The target was a DUF1540 domain-containing protein from Eubacteriales, a small, cysteine-rich domain that may be only part of its full-length protein.

Target sequence: MTSLQCDVKNCANFRDGCCCRPSIQVEGCTARGCDQTYCSSFQEKDGAFSNSCSCSVPNTALEIRCTAGNCVHQKNNACTASMISVCGSTACRKDETECASFSLN

The site was built mostly from loops, with a short helical stretch at D95 and E96 and strand residues around Q5 and S85. It was markedly polar: D35, D95, E96 and E98 supplied negative charge, R32 and R93 positive charge, and Q36, S89 and T90 further hydrogen-bonding groups. Cysteines C34 and C87 lay among them.

The binder was an antibody Fv, with heavy-chain residues marked H: and light-chain residues L:. Each chain was numbered sequentially from its first residue, not by an antibody scheme.

Starting design: VH: EVQLVESGGDLVKPGGSLKLSCAASGFTFSDYYMSWVRQTPDKRLEWVATIKQDESSTYYPDSVKGRFTISRDNAKNTLYLQMSSLKSEDSAMYYCARIDSGDRLYLDYWGQGTLVTVSA VL: DIVMTQSPSSLTVTAGEKVTMSCTSSQSLLDFGNGKNRLTWYQQKPGQPPKVLIYWASTRESGVPDRFTGSGSGTDFTLTISSVQAEDLAVYYCQNYQSRRITFGGGTKLELK

A model of the two together, with the target as the first chain:
């Protein structure tokens, strides 16, 4: 379980810096920098999508699945960091998001 | 030795179009994200476009989105910028630049630039 | 978008003097997961393209003299030249690269008397 800060305001799963999903997927199997990663669980807000979490505490812990094998935090397709940030405050597409906490091994 | 050589800068009228090229050598071009950055006459730097290794994603600021198109030909080691609907504020030195392949998040090599002037 | 603001816009100094210049960002550039600030300093000498001096706010690029020091964290960053040399005549830019978007400060022009 990893604490997540997320600023991707256009994601349907975003609420007040948190993610409403129990888990997310970060892609970047050949990534050597954070700009080569993205959150594949990103879902662009649609006016009809209203299912969102209630984040009563800051930074809900969740499962972070990750293919970024060059990251020091990745082991067995999962993130082992205690906390990470996902960034993309103006993102309209998943490839405009990134794991900002990526650290090259 | 990494080299980036831009070409195609010219004097054009407002509303016109221009295609810039950047010839790359001294590195494996297809391994790198590439960018165009312009420098206006007042010396401000402004990012104008980025393209992934395989052209699957392109990124633009709002100031040029819809008017400019970045592309690349990895077989020719060449980066392109197609500019259309040019305005006087697009007058600048246009640099081709390579994004560091690691986690340093900077433009590690820049070309010499090519000058674009938009005036009546 | 993250706004990068540099001050002063220009400086005139005598060789050997200490120079400081600042860069502020509209949002924190510090990532808590890796502890690094995503702030780069560039030097652009007359007639040349920009060249990287410092990355991660404080780490010198290879070949950069140790008179160049980057400092600061979060939203406030400083570039210091401890003893200005004649070859340091340039414009200095700060830059952030986040979420595929690149933003530069307005630059600080360094001139020598």
């Amino acid at each position: 379980m990893t604490s997540l800060q997320c600023d991707v305001k256009n994601c349907a799963n975003f609420r007040d810096g948190c993610c409403c999903r129990p888990s997310i997927q970060v892609e970047g199997c050949t990534a050597r920098g954070c700009d080569q990663t993205y959150c594949s669980s990103f879902q662009e807000k649609d006016g009809a999508f209203s299912n969102s979490c209630s984040c009563s505490v800051p930074n809900t812990a969740l499962e972070i699945r990750c293919t970024a094998g060059n990251c020091v935090h990745q082991k067995n397709n999962a993130c082992t960091a205690s906390m990470i940030s996902v960034c993309g405050s103006t993102a309209c597409r998943k490839d405009e998001t990134e794991c900002a906490s990526f650290s090259l091994n | 030795e990494v080299q980036l050589v831009e070409s195609g800068g010219d004097l054009v009228k407002p509303g016109g179009s221009l295609k810039l090229s950047c010839a790359a050598s001294g590195f494996t071009f297809s391994d790198y994200y590439m960018s165009w950055v312009r420098q206006t006459p007042d010396k401000r730097l402004e990012w104008v476009a980025t393209i992934k290794q395989d052209e699957s994603s392109t990124y633009y600021p709002d100031s040029v989105k819809g008017r400019f198109t970045i592309s690349r030909d990895n077989a020719k080691n060449t980066l392109y910028l197609q500019m259309s609907s040019l305005k006087s504020e697009d007058s600048a030195m246009y640099y081709c630049a390579r994004i560091d392949s690691g986690d340093r998040l900077y433009l590690d090599y820049w070309g010499q630039g090519t000058l674009v002037t938009v005036s009546a | 978008d993250i706004v990068m603001t540099q001050s002063p816009s220009s400086l005139t100094v005598t060789a050997g003097e200490k120079v400081t210049m600042s860069c502020t960002s509209s949002q924190s550039l510090l990532d808590f997961g890796n502890g690094k600030n995503r702030l780069t300093w560039y030097q652009q000498k007359p007639g040349q393209p920009p060249k990287v001096l410092i990355y991660w706010a404080s780490t010198r690029e290879s070949g950069v003299p140790d008179r160049f020091t980057g400092s600061g964290s979060g939203t406030d960053f400083t570039l210091t030249i401890s003893s200005v040399q004649a070859e340091d005549l340039a414009v200095y830019y700060c830059q952030n690269y986040q979420s595929r978007r690149i933003t530069f400060g307005g630059g600080t022009k360094l001139e020598l008397k």

In the starting model, H:Y33, H:Y59, L:Y97 and L:R100 gathered around D35, D95 and E96, while L:R38 formed a salt bridge with E98. Structures and outcomes alike were inferred from a structure prediction model's assessment of the interface; nothing was measured. Each variant was compared with the baseline, the best design so far.

The first variant, H:S101G/L:Q98K/L:S99N/L:R100Q, changed one CDR-H3 residue and three neighbors in CDR-L3. Here the changes were predicted to lower binding by a large margin, and the baseline stayed. L:R100 had hydrogen-bonded to the backbone of D35, T37, D95 and T97 and packed on D35 and E96; L:S99 had bonded to G88 and E98. H:S101 and L:Q98 had made only marginal contact. No reliable placement was predicted for the variant, so its new contacts could not be read. Loss of the arginine's positive charge beside acidic residues may have contributed.

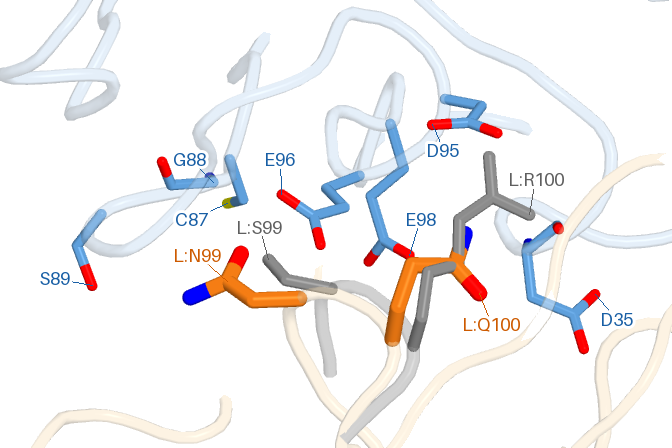
Close-up of L:R100Q and L:S99N laid onto the earlier design's pose, with the old side chains gray, the new ones orange and target residues, including D35, G88, D95 and E98, blue. Only one of the repeated predictions is pictured each time, with dashes for its possible hydrogen bonds; the description keeps to bonds found in a majority of the models.

Variant H:Y33F/H:Y59Q/H:D103I/L:R100H spread its changes over both chains. In a word, the predicted result was worse, and far so; the baseline was kept. H:Y33 and H:Y59 had each hydrogen-bonded to target backbone, at D35 and D95, and packed on the acidic surface. H:D103 had paired with R32 through its backbone and packed on L104. The model did not settle on a binding position, leaving the four effects inseparable. Phenylalanine lacks tyrosine's hydroxyl, so loss of the H:Y33 bond was one plausible factor.

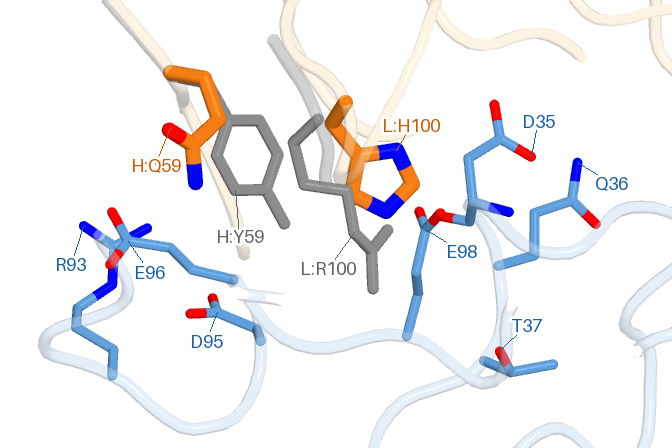
Close-up of L:R100H and H:Y59Q laid onto the earlier design's pose, near D35, R93, D95 and E96.

Variant L:D31E/L:F32H/L:R100W altered CDR-L1 and CDR-L3. With these changes applied, contact with the target was expected to weaken, and the baseline was unchanged. The binder moved to a different pose. L:E31 exchanged contacts with A100 and S101 for a salt bridge with K94 and a hydrogen bond to Y38; L:H32 left M83 for Q25 and T67. L:W100 packed only on D95, without the arginine's hydrogen bonds. A bulky, uncharged ring probably replaced that polar network poorly.

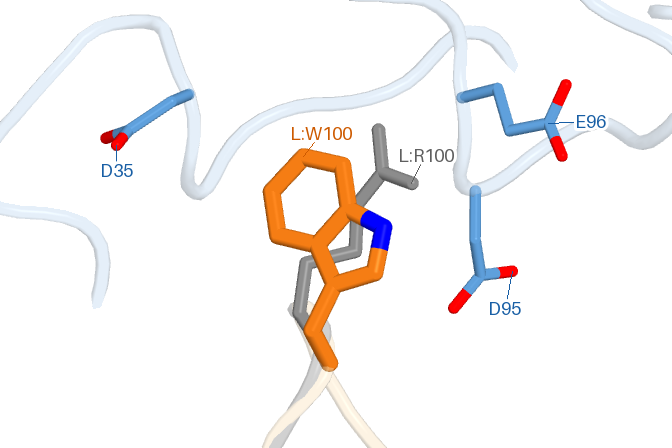
Close-up of L:R100W, with the old binder laid onto the new pose, near D35, D95 and E96.

Variant H:Y33R/H:D103N/L:Y97Q changed three residues close to the loop around D35. Here binding was predicted to fall sharply, so the baseline stayed. L:Y97 had hydrogen-bonded to D35 and packed on it, alongside H:Y33. The prediction offered no dependable pose. Removing two aromatic rings from this patch may have cost packing, although H:Y33R also brought a positive charge toward D35, which alone might have been expected to help.

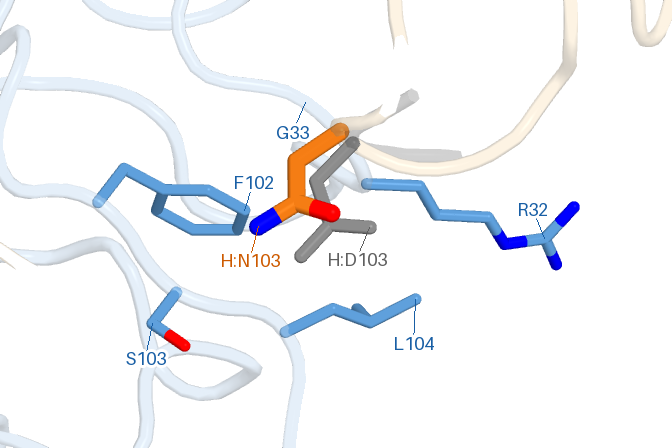
Close-up of H:D103N, near R32, G33 and L104.

Variant H:Q53G/H:S57R/L:D31P/L:R100I combined two CDR-H2 changes with one in each of two light-chain loops. The one-word summary was again a predicted worse, by a large margin, and the baseline held. H:S57 had hydrogen-bonded to D95, L:D31 had bonded to S101, and H:Q53 had grazed Q36. The variant's contacts were left unresolved. Isoleucine at L:100 could supply neither the charge nor the side-chain hydrogen bonds of arginine, a likely but not isolated contribution.

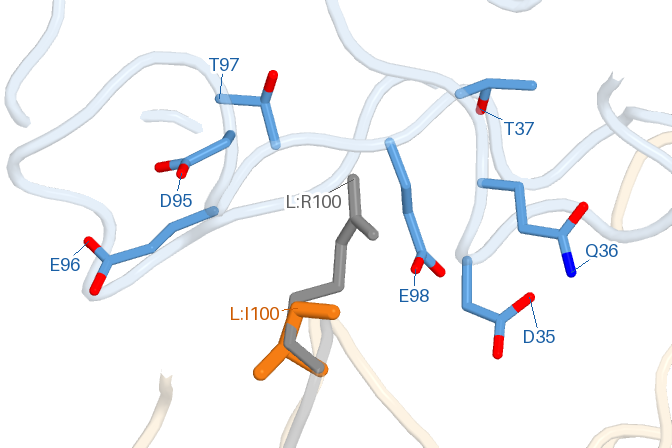
Close-up of L:R100I laid onto the earlier design's pose, near D35, T37, D95, E96 and T97.

Variant L:N34K/L:R100Q paired a CDR-L1 change with one in CDR-L3. When it was applied, contact with the target was expected to weaken greatly; the baseline was retained. L:N34 had hydrogen-bonded to the backbone of F102, while L:R100 had held its network around D35 and D95. No trustworthy arrangement emerged. Loss of charge at L:100 was again a possible reason, but the longer, charged lysine at L:34 could equally have been responsible.

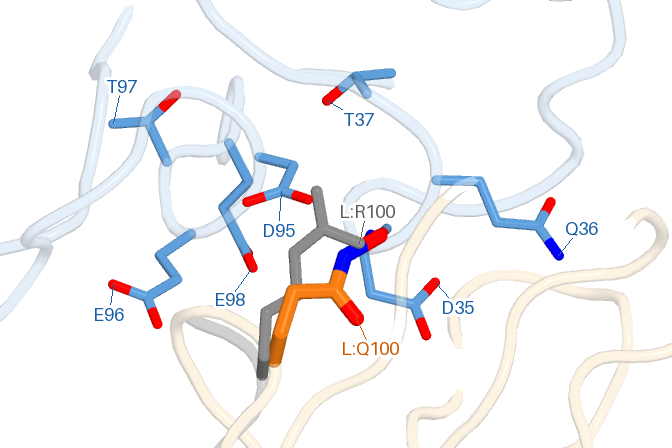
Close-up of L:R100Q, near D35, T37, D95, E96 and T97.

Variant L:D31Q/L:F32I/L:R100K revisited three light-chain positions. Here the changes were predicted to raise binding, and the variant became the new baseline. L:K100 kept the packing on D35 and E96 and the hydrogen bonds to the backbone of T37, D95 and T97, losing only the one to D35. L:Q31 bonded to the backbone of A100, and L:I32 packed on M83, I84 and S85. H:Y33 lost its contacts with D35. Retained positive charge at L:100 probably preserved the acidic contact, though the gain belonged to the combination.

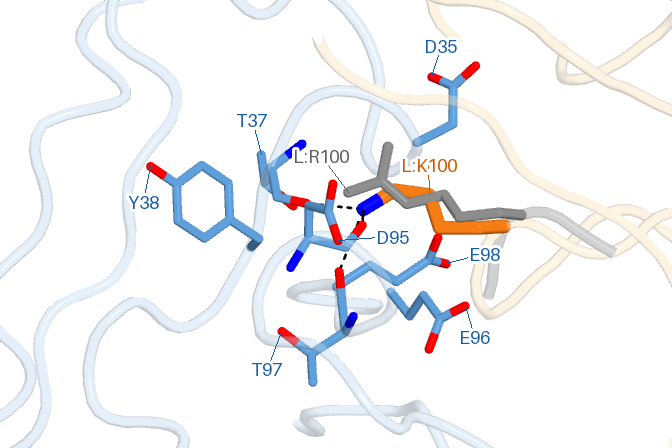
Close-up of L:R100K, near D35, T37, D95, E96 and T97.

Variant H:D103R/L:R38Q changed charge in both chains. In a word, it was predicted to be worse, by far, and the baseline stayed. H:D103 had packed on L104 and paired with R32 through its backbone; L:R38 had formed the salt bridge with E98. The new interface could not be modelled confidently. Arginine at H:103 would have faced R32 with like charge, and glutamine at L:38 could not form the salt bridge; either may have mattered.

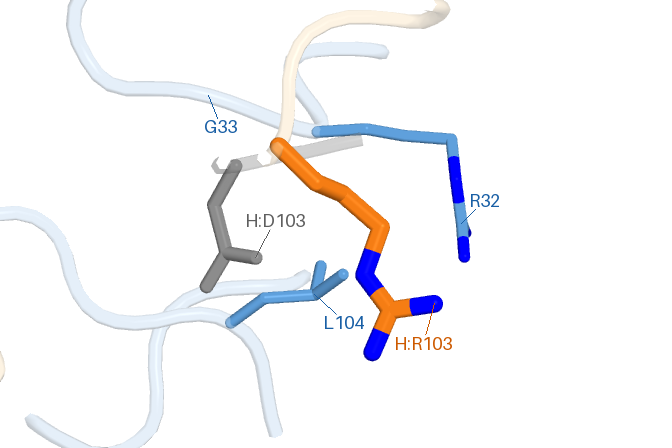
Close-up of H:D103R, near R32, G33 and L104.

Variant L:Q31L/L:I32Y/L:K100Q changed the three positions introduced in the current baseline. With these changes, contact was expected to weaken greatly, and the baseline was kept. L:Q31 had bonded to A100, L:I32 had packed on M83, I84 and S85, and L:K100 had bridged the D35 and D95 regions. No secure pose replaced them. Glutamine's lack of charge at L:100 was a plausible cost, with the bulk of L:Y32 a second candidate.

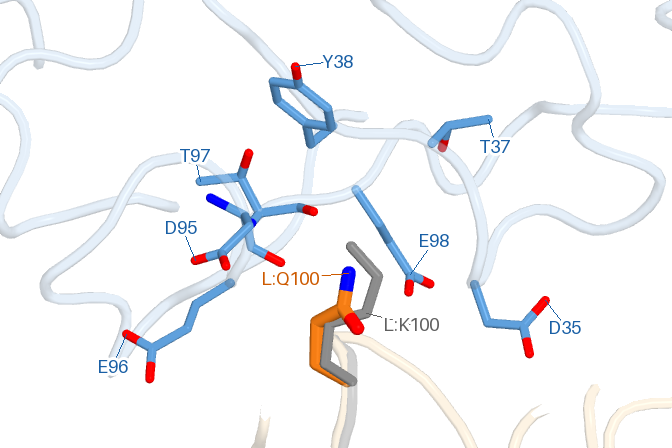
Close-up of L:K100Q laid onto the earlier design's pose, near D35, T37, D95, E96 and T97.

Variant H:Y33N/L:N34Y/L:Y97F changed one heavy-chain and two light-chain residues. Here binding was predicted to drop substantially, leaving the baseline in place. H:Y33 had by now packed only on Q36. L:N34 still bonded to F102, and L:Y97 to D35. The variant's position remained uncertain. L:Y97F kept an aromatic ring but removed the hydroxyl, so loss of the bond to D35 was a reasonable partial explanation.

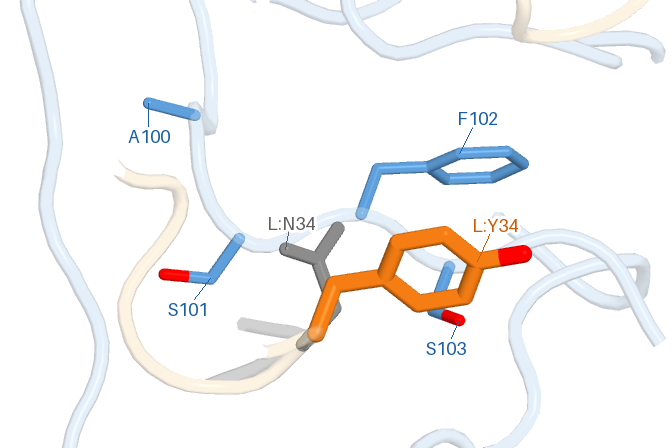
Close-up of L:N34Y laid onto the earlier design's pose, near A100, S101 and F102.

Variant H:D31Y/H:Y33N/H:Q53N/L:Q98E brought back H:Y33N in different company. In a word, the predicted result was better, and this became the new baseline. H:Y31, previously without steady contact, packed on R32, and its backbone bonded to Q36. H:N33 hydrogen-bonded to D35 and Q36, H:N53 to the backbone of T30, and L:E98 to S89. The pose shifted, costing H:D103 its contacts with R32 and L104. Small polar side chains appeared to suit the polar T30–Q36 loop, but no single change could be credited.

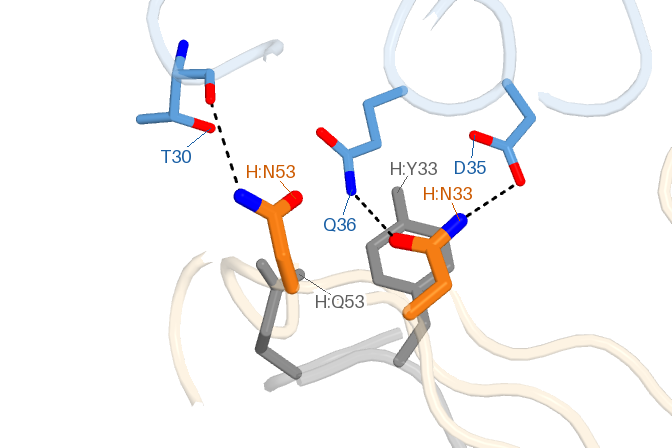
Close-up of H:Y33N and H:Q53N, near T30, D35 and Q36.

Variant H:E55G/H:L105Y changed one residue in CDR-H2 and one in CDR-H3. With both applied, contact with the target was expected to strengthen, and the baseline moved forward again. H:55 touched nothing steadily before or after. H:L105 had packed on D35; H:Y105 instead packed on E98 and hydrogen-bonded to it. H:D103 also gained packing on G33 and C34 and a bond to the backbone of C34. Tyrosine's polar hydroxyl probably suited E98 better than leucine did, although the two changes were not separated.

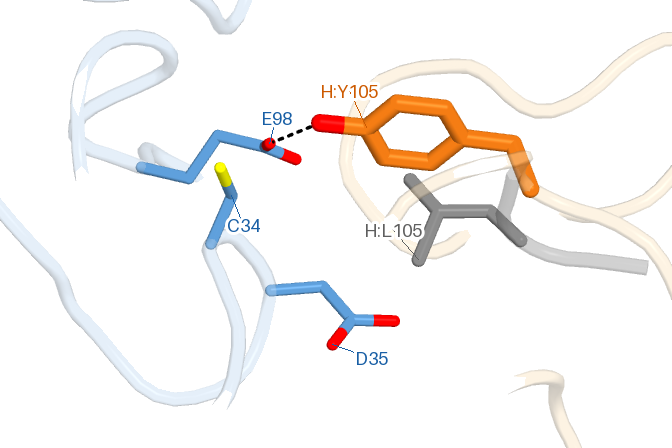
Close-up of H:L105Y, near C34, D35 and E98.

Variant H:Y32F/H:S57D/L:R38W was built on that design. Here the changes were predicted to lower binding by a large margin, so the baseline remained. L:W38 packed on C87 but gave up the salt bridge with E98. H:D57 gained one with R93, yet placed its negative charge close to D95. H:F32 grazed Q36 just as H:Y32 had. H:D103 lost its contacts with G33 and C34. Losing the charge pairing at E98 was a likely contributor.

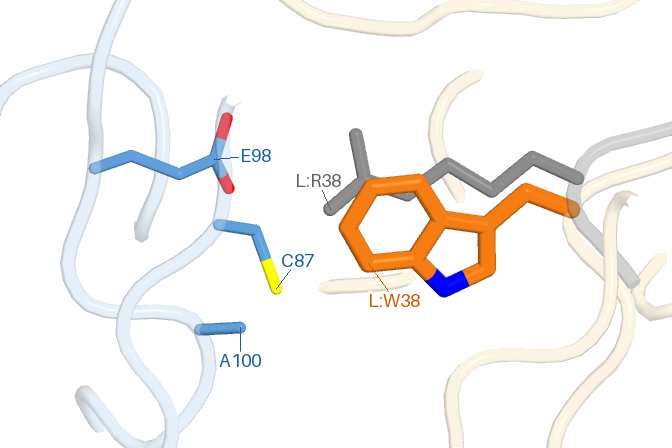
Close-up of L:R38W, near C87, E98 and A100.

Variant L:G33Y/L:K100H/L:R101H placed an aromatic residue in CDR-L1 and two histidines in CDR-L3. The one-word verdict was a predicted neutral, and the baseline was not replaced. L:Y33 gained packing on S85, C87 and A100, and L:H101 a hydrogen bond to E96. L:H100 kept its packing on D35 and E96 but bonded to the backbone of D35 rather than D95 and T97. Contacts of L:Q27 with S89 and L:Q31 with C87 disappeared. The gains and losses plausibly offset one another.

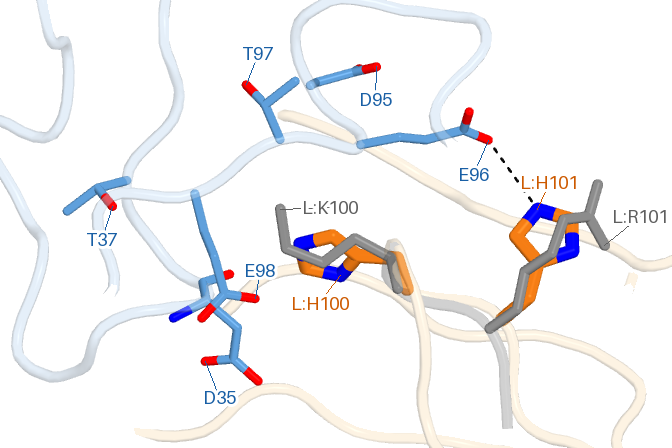
Close-up of L:K100H and L:R101H, near D35, D95, E96 and T97.

Variant H:S57T/H:T58Y changed adjacent residues in CDR-H2. When applied, contact was expected to persist essentially unchanged, and the baseline stayed. H:T57 kept the hydrogen bond and packing at D95 and added a bond to R93. H:Y58 preserved the backbone hydrogen bond to R93. Threonine retains serine's hydroxyl, which probably explains why H:57 tolerated the change.

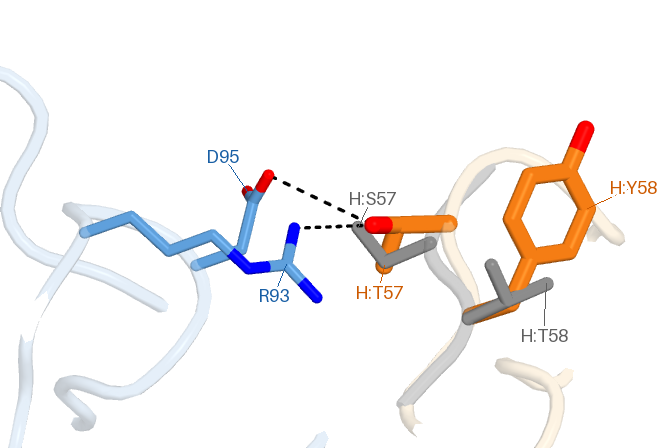
Close-up of H:S57T and H:T58Y, near R93 and D95.

Variant H:D54Y/L:I32Y/L:E98K touched three separate contacts. Here binding was predicted to fall steeply, and the baseline was kept. H:D54 had hydrogen-bonded to T30, L:I32 had packed on Q5, C6, D7 and S85, and L:E98 had bonded to S89 despite lying near D7. No firm pose was obtained. Lysine should have eased the like charge near D7, so charge there did not explain the loss; the larger, more polar L:Y32 may have fitted poorly.

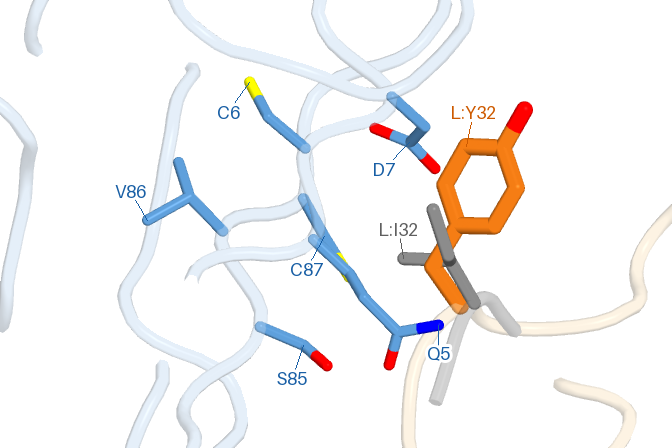
Close-up of L:I32Y laid onto the earlier design's pose, near Q5, C6, D7 and S85.

Variant L:I32L/L:E98T made milder substitutions at two of those positions. In a word, it was predicted to be neutral, and the baseline stayed. L:L32 packed on the same four residues, Q5, C6, D7 and S85. L:T98 only brushed S89 and T90, losing the glutamate's hydrogen bonds. Leucine's similar size and hydrophobicity probably preserved the first contact, while removal of like charge near D7 may have offset the second.

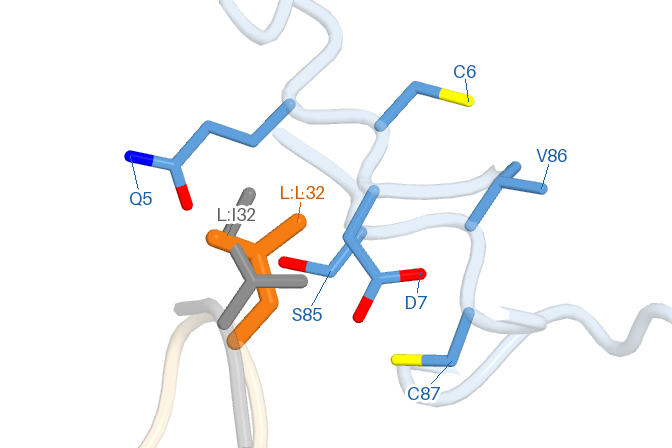
Close-up of L:I32L, near Q5, C6, D7 and S85.

Variant H:Y31K/H:N33S/H:Y59H/H:Y105I changed four heavy-chain contact residues. With these applied, contact was expected to weaken severely, and the baseline was retained. The binder adopted a different pose. H:K31 moved from R32 to C92, H:S33 from D35 and Q36 to E96, and H:H59 from the R93–E96 stretch to D35. H:I105 lost the hydrogen bond to E98, which isoleucine's nonpolar side chain could not replace. The other changes may have contributed as much.

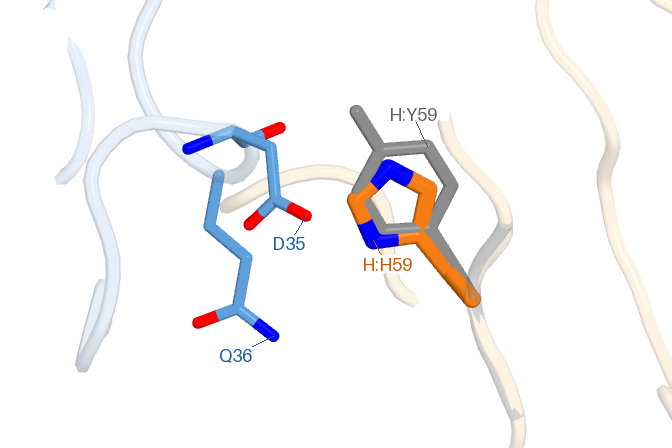
Close-up of H:Y59H, with the old binder laid onto the new pose, near D35 and Q36.

The best design overall was therefore the one completed by H:E55G/H:L105Y, predicted to be far better than the start.

Final design: VH: EVQLVESGGDLVKPGGSLKLSCAASGFTFSYYNMSWVRQTPDKRLEWVATIKNDGSSTYYPDSVKGRFTISRDNAKNTLYLQMSSLKSEDSAMYYCARIDSGDRYYLDYWGQGTLVTVSA VL: DIVMTQSPSSLTVTAGEKVTMSCTSSQSLLQIGNGKNRLTWYQQKPGQPPKVLIYWASTRESGVPDRFTGSGSGTDFTLTISSVQAEDLAVYYCQNYESKRITFGGGTKLELK

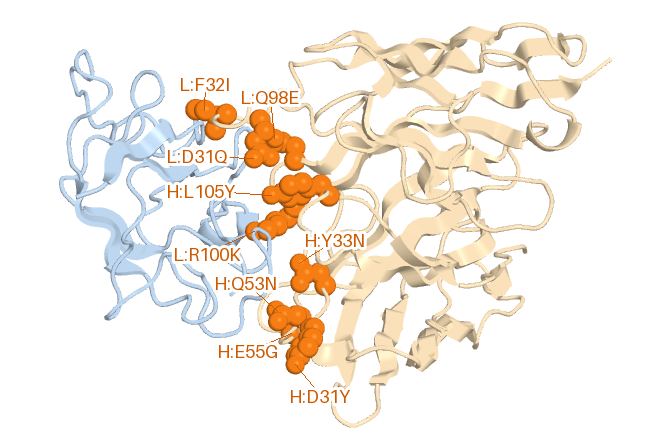
The whole final complex, with the target pale blue, the binder pale orange and the side chains that differ from the start shown as orange spheres.

For this target, the predictions favored a polar, charge-matched interface with a few well-placed aromatic residues. L:100 faced D35 and E96 and favored a basic side chain. Lysine served in the best design, and histidine was tolerated in one combination but not another; glutamine, isoleucine and tryptophan appeared only in losing variants. L:R38 was best kept for its salt bridge with E98, since both variants lacking it fared far worse, though each carried other changes.

Along the T30–Q36 loop, the predictions favored asparagine at H:33 and H:53, aspartate at H:54 and tyrosine at H:31. H:Y33N also appeared in a losing variant, so its value depended on its partners. H:57 needed a small hydroxyl side chain, serine or threonine, beside D95; arginine and aspartate there accompanied large losses. Tyrosine was favored at H:59, H:105 and L:97, where it combined packing with hydrogen bonding, and aspartate at H:103.

At L:32, the strand residues favored a compact hydrophobic side chain, isoleucine or leucine; tyrosine failed in both combinations tried. L:N34 was best left alone. L:98 was more permissive, accepting glutamate or threonine, while both variants with lysine fared far worse for reasons the contacts did not settle. Overall, the predictions advised against stripping charge from the basic light-chain positions or replacing hydrogen-bonding residues with nonpolar ones. Because most changes were made together, these remain preferences of the model, not proven rules for each residue.